User: The target is the DUF2007 domain-containing protein from Thermosipho melanesiensis.

Target sequence: MWKKLTEVDGEINAKIIEGLLKTNNIECVLEIVSEPFPKAYFGSSTFFAIYVKENDFEIAKNLINPNPI

Starting nanobody, numbered sequentially like the target: QVQLQQSGGGLVQAGGSLRLSCAASGRTYSHLPIGWFRQAPGKEREFVGGIYGKNGFTTYADSVRGRFTISRDDAKATVYLQMNSLKPEDTAVYYCATDRNGNVPLLESDYLIWGQGTQVTVSS

The predicted pose of the binder on its target:
């Protein structure tokens, strides 16, 4: 079962999170998230949703956010 | 609060090499994620590459891939940007940046802590 880990802003951040998960042997799936409206001031901004398997969720969350507040 | 102190840089001929340093101090976190950015005069700041996580995952912009290498010395809390095969188009002020809390940035705006900047000039 796939569980949404997070959403990220832009392709660079998506590749960073994906790479970090893969180098830690965590499977992930990226999906483009539809924007409510086109961005007008910086051009298009693309958000990605990142999914991991349920059993990997807590480990993955701690990899990207080791200092939750 | 974490602080970033940059060093290195300077003037070099095309084809040459430089190594930039980004040393973290103050409140620091293990395996501090560091992104490198650069801004040439009259241009927008662009991502160069970064190092993230305990395993030191690195990624690079296409324009520098294969020429620049990022490494980390955890004992010194320092990240290095090794720049090889430099071209005049690499001329810019280079910045290192990180998240306030040492987390992997999810948004571009999460890079809240910036080094002071280091000038790199590559002559023909």
């Amino acid at each position: 079962m796939w569980k949404k880990l997070t959403e990220v802003d832009g392709e660079i951040n998506a590749k960073i999170i994906e790479g970090l998960l893969k180098t830690n042997n965590i499977e992930c799936v990226l999906e483009i998230v539809s924007e409510p409206f086109p961005k007008a001031y910086f051009g298009s901004s693309t958000f990605f949703a990142i999914y991991v398997k349920e059993n990997d969720f807590e480990i993955a969350k701690n990899l990207i956010n080791p200092n939750p507040i | 609060q974490v602080q970033l102190q940059q060093s290195g840089g300077g003037l070099v001929q095309a084809g040459g090499s430089l190594r930039l340093s980004c040393a973290a101090s103050g409140r620091t976190y293990s395996h501090l994620p560091i992104g490198w950015f650069r801004q040439a005069p009259g241009k927008e700041r662009e991502f160069v590459g970064g190092i993230y996580g305990k395993n030191g995952f690195t990624t690079y912009a296409d324009s520098v891939r294969g020429r620049f290498t990022i490494s980390r010395d955890d004992a010194k809390a320092t990240v290095y940007l090794q720049m090889n095969s430099l071209k005049p188009e690499d001329t810019a002020v280079y910045y290192c940046a990180t998240d306030r809390n040492g987390n992997v940035p999810l948004l571009e705006s999460d890079y809240l802590i910036w080094g002071q900047g280091t000038q790199v000039t590559v002559s023909s």

Expert: Every structure and binding outcome here is predicted from a modeled interface, not measured.

User: With the starting nanobody as the reference, the first mutant combines Tyr29Phe in CDR1, Tyr52Phe in CDR2 and Leu106Pro in CDR3. What do the old residues touch, and how does it fare?

Expert: The reference has no reliable placement on the target, so their partners are unknown. The calculation disfavors the mutant, which also lacks a dependable pose. Losing two hydroxyls and restricting the CDR3 backbone could each matter, but the effects cannot be separated.

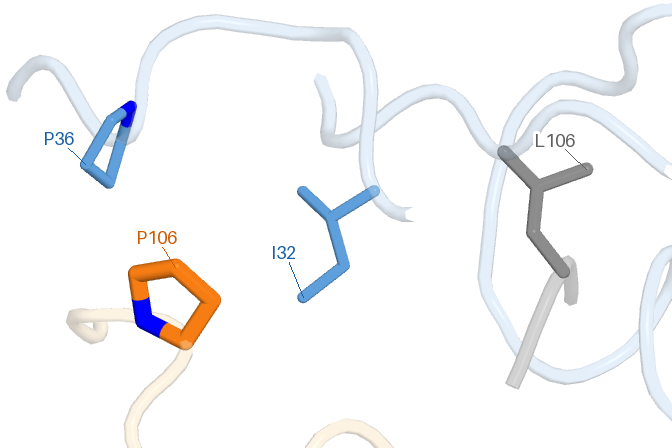
Leu106Pro near target Ile32 and Pro36, with the old binder overlaid on the new pose, the old side chain gray, the new one orange and target residues blue. In every panel, a dashed line is a polar contact in that particular model; some don't hold up in repeat predictions, and the text doesn't count them.

User: What about Val104Ala alone, in CDR3?

Expert: Val104 has no established partners, and trimming it is disfavored. The pose stays uncertain, so the loss of hydrophobic surface is only a possible reason.

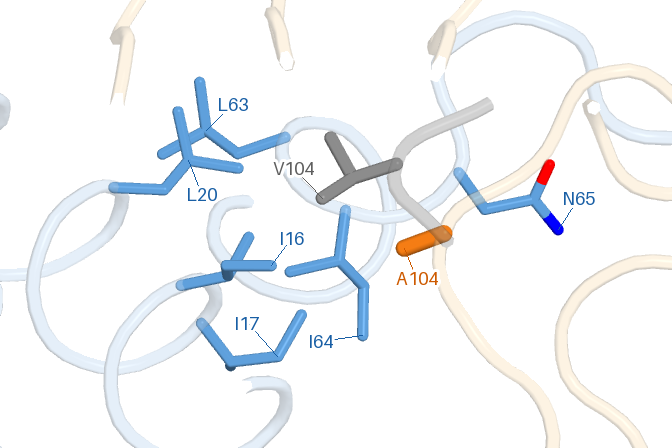
Val104Ala with target Ile16, Ile17, Leu20 and Ile64.

User: Next come Gly53Thr and Phe57Leu in CDR2, with Asn101Pro in CDR3.

Expert: None of the old residues can be assigned a contact. This combination is disfavored by the calculation and finds no clear site. Replacing glycine and introducing proline both limit loop shapes, though neither is shown to be responsible.

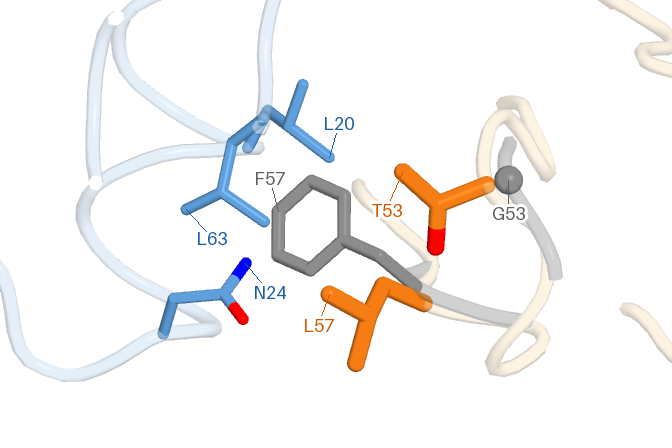
Phe57Leu and Gly53Thr near target Leu20, Asn24 and Leu63, with the old binder overlaid.

User: And Phe57Arg with the CDR3 mutations Leu107Phe and Tyr111Ser?

Expert: What these positions touch is unknown too. The calculation favors the reference over the mutant. Two aromatic rings go, while another ring and a positive charge arrive, but no trustworthy complex shows which change matters.

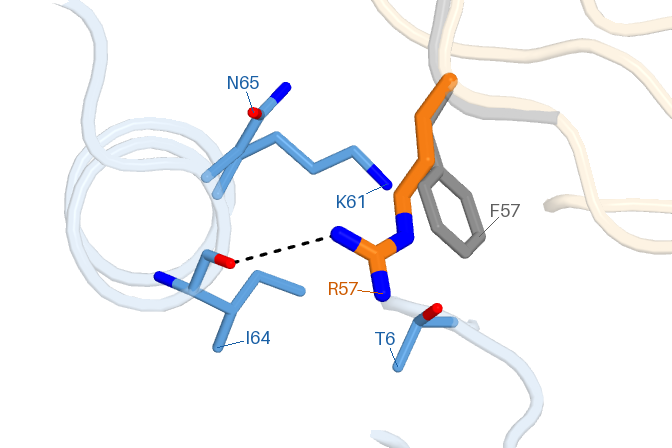
Phe57Arg near target Thr6, Lys61, Ile64 and Asn65, with the old binder overlaid.

User: How does Asn55Ser in CDR2 do alongside Leu106His?

Expert: Neither old side chain has a known partner. The pair is disfavored, and the nanobody's position remains unresolved, so contacts offer no explanation.

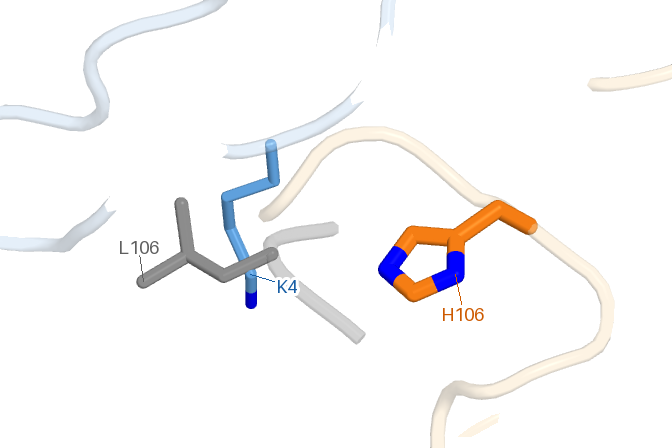
Leu106His near target Lys4, with the old binder overlaid.

User: What does Val104Pro do?

Expert: It replaces a valine whose contacts are still undefined, and the calculation disfavors it. No firm pose emerges. Proline removes a backbone hydrogen-bond donor and constrains the loop, either of which might be costly.

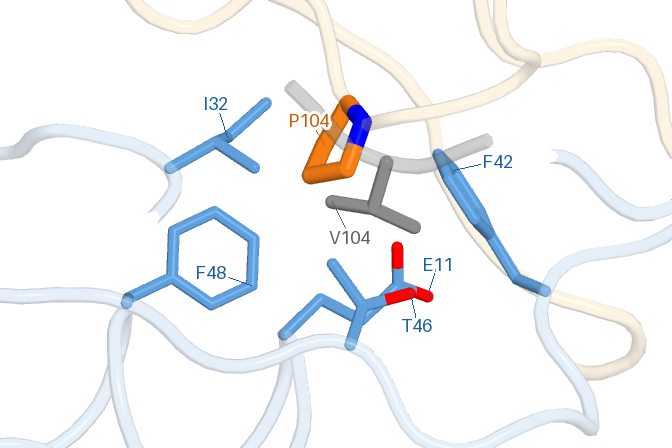
Val104Pro near target Ile32, Phe42 and Phe48, with the old binder overlaid.

User: Suppose Tyr29Glu, Asn55Ser and Phe57Ala go in together.

Expert: With no dependable contacts to compare against, all that is clear beforehand is that two rings are removed and an acid added. The mutant comes out disfavored. Its placement is doubtful as well, leaving the cause open.

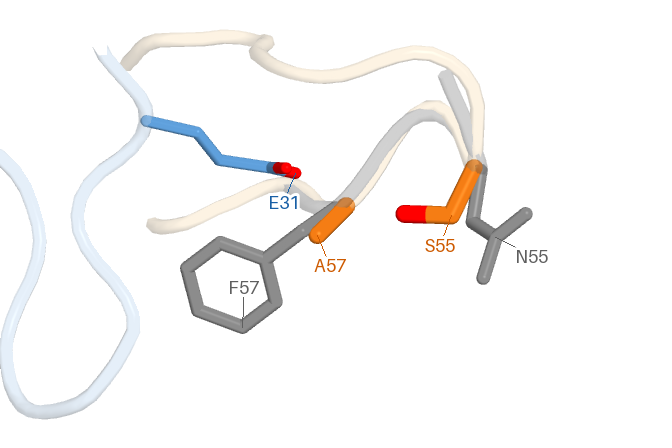
Phe57Ala and Asn55Ser near target Glu31, with the old binder overlaid.

User: And Val104Ile?

Expert: This adds a carbon to the same unplaced valine. The calculation is essentially indifferent, so the reference stays. The pose is still uncertain, but isoleucine may be tolerated because it keeps valine's branched, hydrophobic character, unlike alanine or proline.

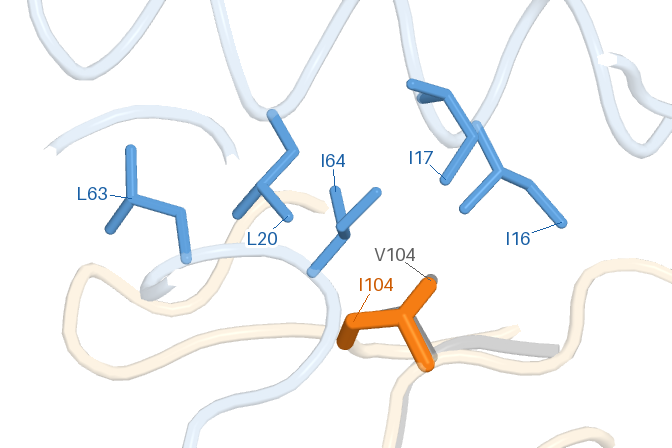
Val104Ile with target Ile16, Ile17, Leu20 and Ile64.

User: What happens with Tyr52Met?

Expert: Tyr52 has no identifiable partner in the reference. Exchanging its ring for a flexible chain is disfavored by the calculation. The mutant has no convincing pose to explain why.

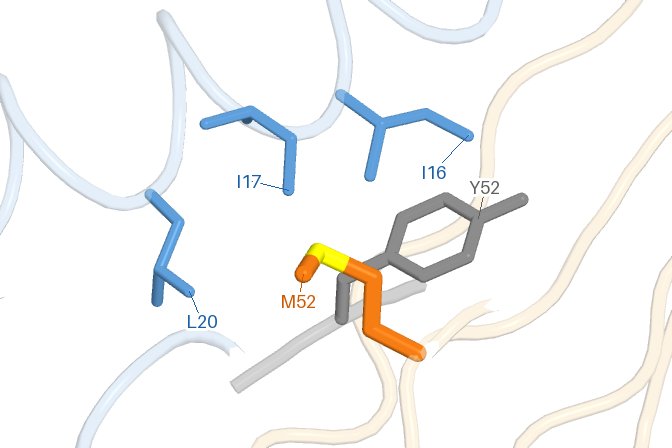
Tyr52Met with target Ile16, Ile17 and Leu20.

User: How about Thr59Leu, in CDR2?

Expert: Thr59 is small and polar, with no known contact. The calculation favors this mutant, which becomes the reference. The nanobody now takes a defined position, with Leu59 against Lys15 and Ile16 on a target helix. Leucine probably reaches farther than threonine and offers a better nonpolar match to the isoleucine and the hydrocarbon stem of the lysine.

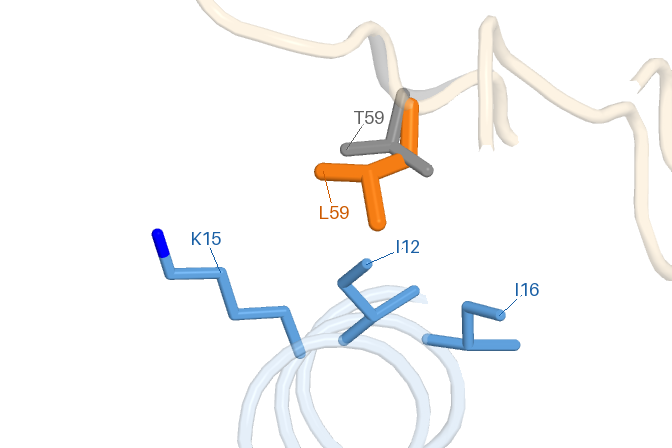
Thr59Leu with target Ile12, Lys15 and Ile16.

User: From that reference, what do Phe57Ser and Val104Leu do?

Expert: Phe57 lies over target Ile16, Gly19 and Leu20. Val104 touches target Ile17 and Ile64, and forms a backbone-to-backbone hydrogen bond with Ile64. The mutant is strongly disfavored and loses the defined pose. Serine cannot cover the helix as a ring does, and leucine branches differently from valine, so either could contribute.

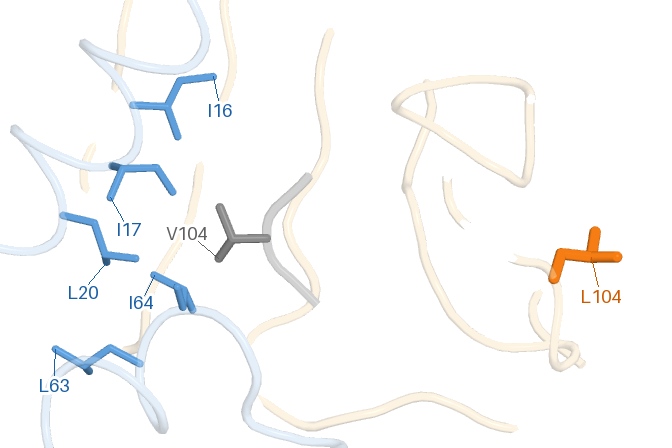
Val104Leu with target Ile17, Leu20 and Ile64, the mutant overlaid on the earlier pose.

User: Take Asn55Tyr, Phe57Gln and Leu106Phe together.

Expert: Asn55 touches target Thr23 and hydrogen-bonds to Asn24, while Phe57 covers the helix nearby. Leu106 rests against target Val8 and Ile17, its backbone bonding to Asn13 and to the backbone of Asp9. The calculation disfavors the trio by a wide margin, and no reliable placement survives. A small polar contact and two hydrophobic ones are altered at once, so the blame cannot be divided.

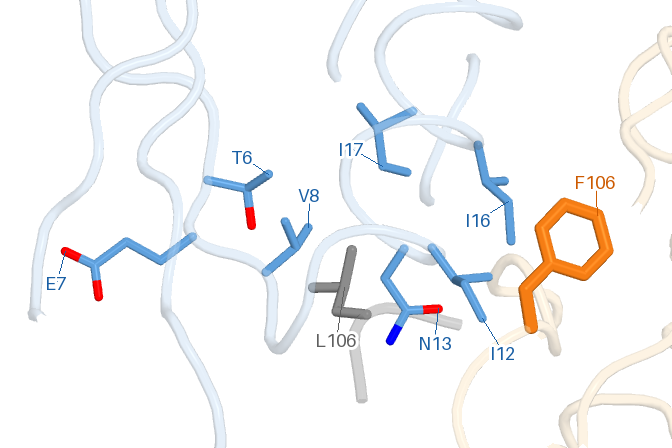
Leu106Phe with target Val8, Asn13 and Ile17, the mutant overlaid on the earlier pose.

User: What about Leu106Phe on its own?

Expert: This replaces only the leucine beside target Val8 and Ile17. It is disfavored, though less severely than the triple mutant, and the pose again becomes uncertain. A rigid ring may fit poorly here. The milder penalty suggests that Asn55Tyr, Phe57Gln or both added a cost of their own.

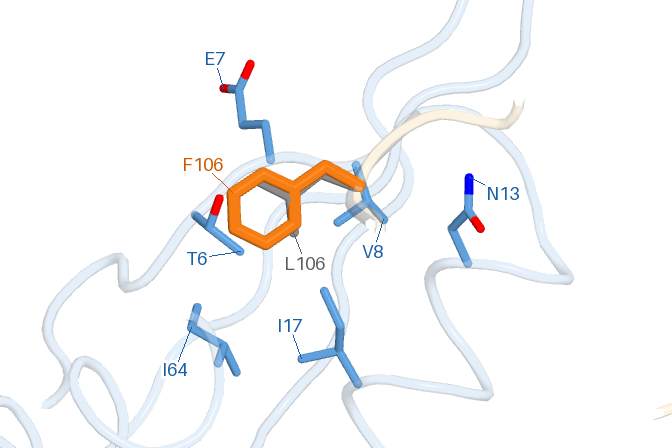
Leu106Phe with target Val8, Asn13, Ile17 and Ile64.

User: And Tyr29Phe paired with Tyr52Arg?

Expert: Tyr29 contacts Asn67 in a target loop, and Tyr52 leans on target Ile16. The calculation heavily disfavors the pair, leaving no credible pose. Putting a charge against that hydrophobic isoleucine is a plausible cause, but the hydroxyl lost at position 29 could also matter.

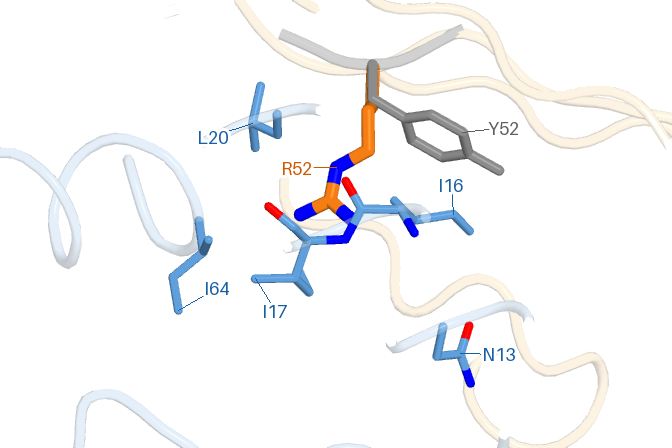
Tyr52Arg with target Asn13, Ile16 and Leu20, the mutant overlaid on the earlier pose.

User: How do Asn55His, Asn103Ile and Leu107Ala fare?

Expert: Asn55 bonds to target Asn24, and Leu107 touches target Asp9. Asn103, in CDR3, sits against target Asn65 and Asn67, hydrogen-bonding to Asn65 and to the backbone of Asn67. This mutant is sharply disfavored and cannot be placed with confidence. Isoleucine has no side-chain group for those hydrogen bonds, which may explain part of the loss, although it is not tested alone.

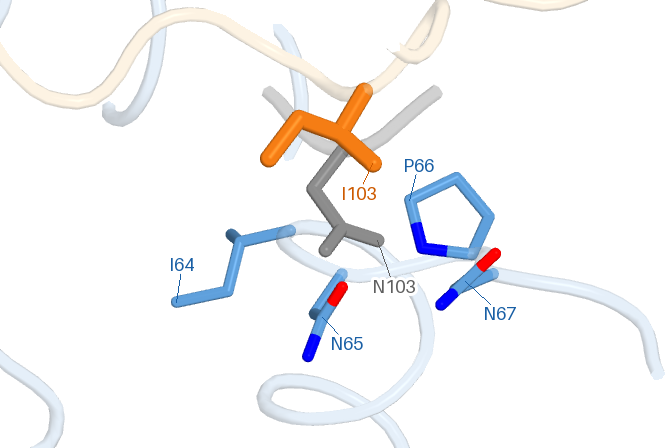
Asn103Ile with target Ile64, Asn65, Pro66 and Asn67.

User: What about Phe57Val with Leu107Phe?

Expert: The old residues meet target Ile16, Gly19 and Leu20 from position 57, and target Asp9 from position 107. The reference is favored by a large margin, and the mutant's pose is unresolved. Valine is hydrophobic but may be too short to span the flat patch at target Gly19. The new ring at 107 remains another possible cause.

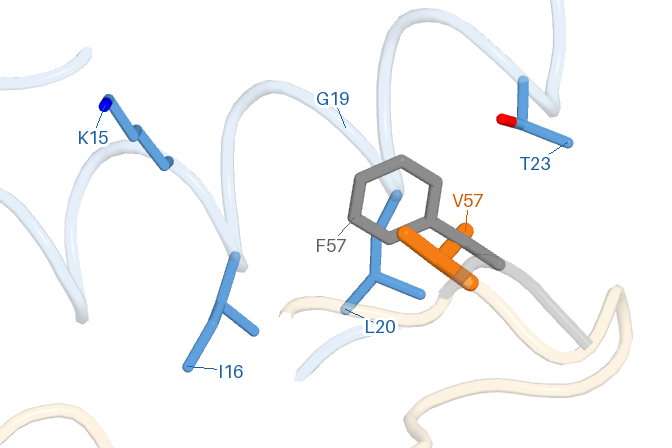
Phe57Val with target Ile16, Gly19, Leu20 and Thr23.

User: Now combine Ser30Asn in CDR1 with Val104Ile and Leu107Phe.

Expert: Ser30 makes no lasting contact, Val104 meets target Ile17 and Ile64, and Leu107 touches target Asp9. The calculation favors this mutant, making it the reference.

Asn30 stays unengaged. Ile104 contacts target Leu20 and Ile64, without valine's Ile17 contact or backbone bond, and the backbone of Phe107 bonds to target Asn13. Elsewhere, Asn55 gains a hydrogen bond to the target's Thr23 backbone, while Phe57 leaves Leu20. Isoleucine may fill the hydrophobic space better, but it was neutral alone in the starting design, and no mutation can take sole credit. Since Leu107Phe is tolerated here, Phe57Val looks the likelier problem in the previous mutant.

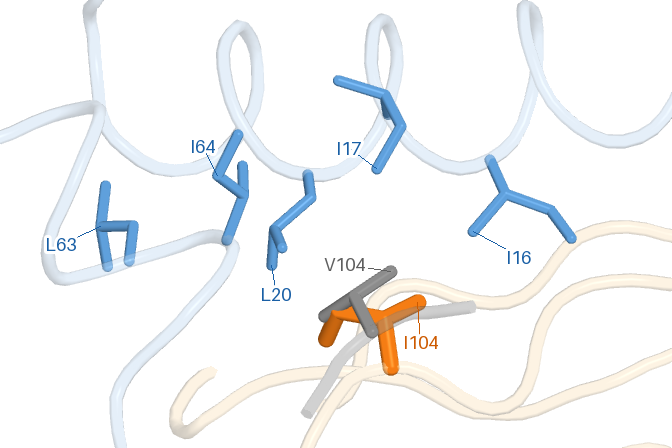
Val104Ile with target Ile16, Ile17, Leu20 and Ile64.

User: On that background, what do His31Asn in CDR1, Leu106Phe and Phe107Thr do?

Expert: His31 has no persistent partner, Leu106 now rests on target Asn13, and Phe107 bonds to that residue through its backbone. The mutant is strongly disfavored by the calculation.

Asn31 remains out of contact. Phe106 reaches target Val8, Ile17 and Ile64 and makes a backbone bond to Asn13, while Thr107 touches Asp9 and lacks the bond Phe107 had. The ring's wider reach brings no net benefit, consistent with Leu106Phe alone, but the contacts do not explain so large a drop.

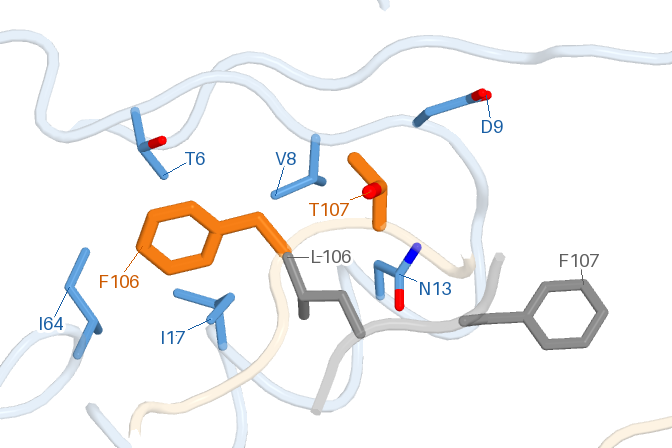
Leu106Phe and Phe107Thr near target Val8, Asp9, Asn13 and Ile17, with the old binder overlaid.

User: And Phe107Met with Glu108Gly, both in CDR3?

Expert: Phe107 contributes its backbone bond to target Asn13, while Glu108 has no regular contact. The pair is favored and becomes the reference.

Met107 keeps that bond and adds contact with target Ile12, and Gly108 stays unengaged. Leu106 also gains target Ile16, although Asn55 loses its bond to Asn24. Flexible methionine may settle against the helix more easily than a ring, and glycine may help by loosening the loop or removing a charge. Their shares cannot be separated.

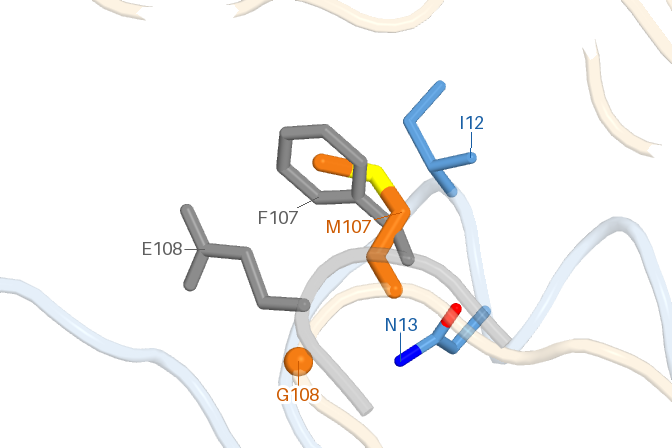
Phe107Met and Glu108Gly with target Ile12 and Asn13.

User: Which design is best overall?

Expert: That last reference, carrying Ser30Asn, Thr59Leu, Val104Ile, Leu107Met and Glu108Gly relative to the start. The calculation strongly favors it over the starting nanobody, though its predicted interface is only moderately confident.

Its sequence is: QVQLQQSGGGLVQAGGSLRLSCAASGRTYNHLPIGWFRQAPGKEREFVGGIYGKNGFTLYADSVRGRFTISRDDAKATVYLQMNSLKPEDTAVYYCATDRNGNIPLMGSDYLIWGQGTQVTVSS

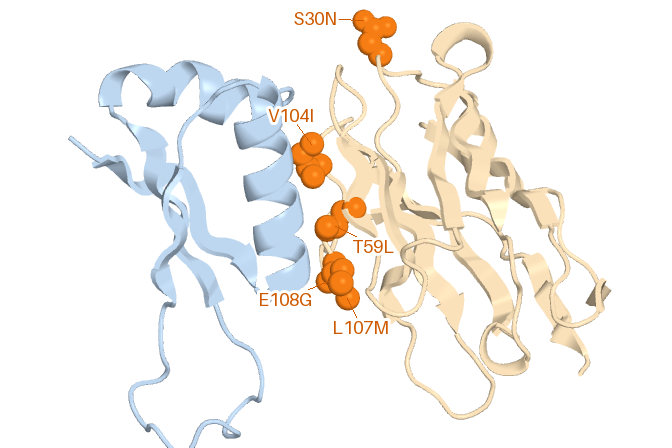
The whole final complex, with the target pale blue, the binder pale orange and side chains that differ from the start as orange spheres.

User: So what does this target want from a binder?

Expert: The predictions favor hydrophobic cover along the target's helical face from Ile12 to Thr23, centered on Ile16. Leucine at binder position 59, against target Lys15 and Ile16, has the clearest support because it is favored as a single mutation. Tyr52 and Phe57 supply aromatic rings against Ile16, with Phe57 extending over Gly19 and Thr23. In CDR3, branched Ile104 meets target Leu20 and Ile64, and Leu106 meets Asn13, Ile16 and Ile17. Flexible Met107 joins framework Phe47 on target Ile12.

At the edges, the predictions favor keeping polar partners. Binder Asn55 bonds to the target's Thr23 backbone, Asn103 to Asn65 and the Asn67 backbone, and the backbones of Asn101 and Met107 to target Asn67 and Asn13, respectively. Binder Asn101 and Tyr111 also touch target Ile69.

The calculation argues against phenylalanine at binder position 106 and, with no reliable pose to say why, against alanine or proline at 104 and methionine at 52. Every mutant replacing Phe57, Asn55 or Asn103 is also disfavored, as is the one with arginine at 52. Those changes always come with other mutations, so they are best treated as risks to avoid, with their individual costs unknown.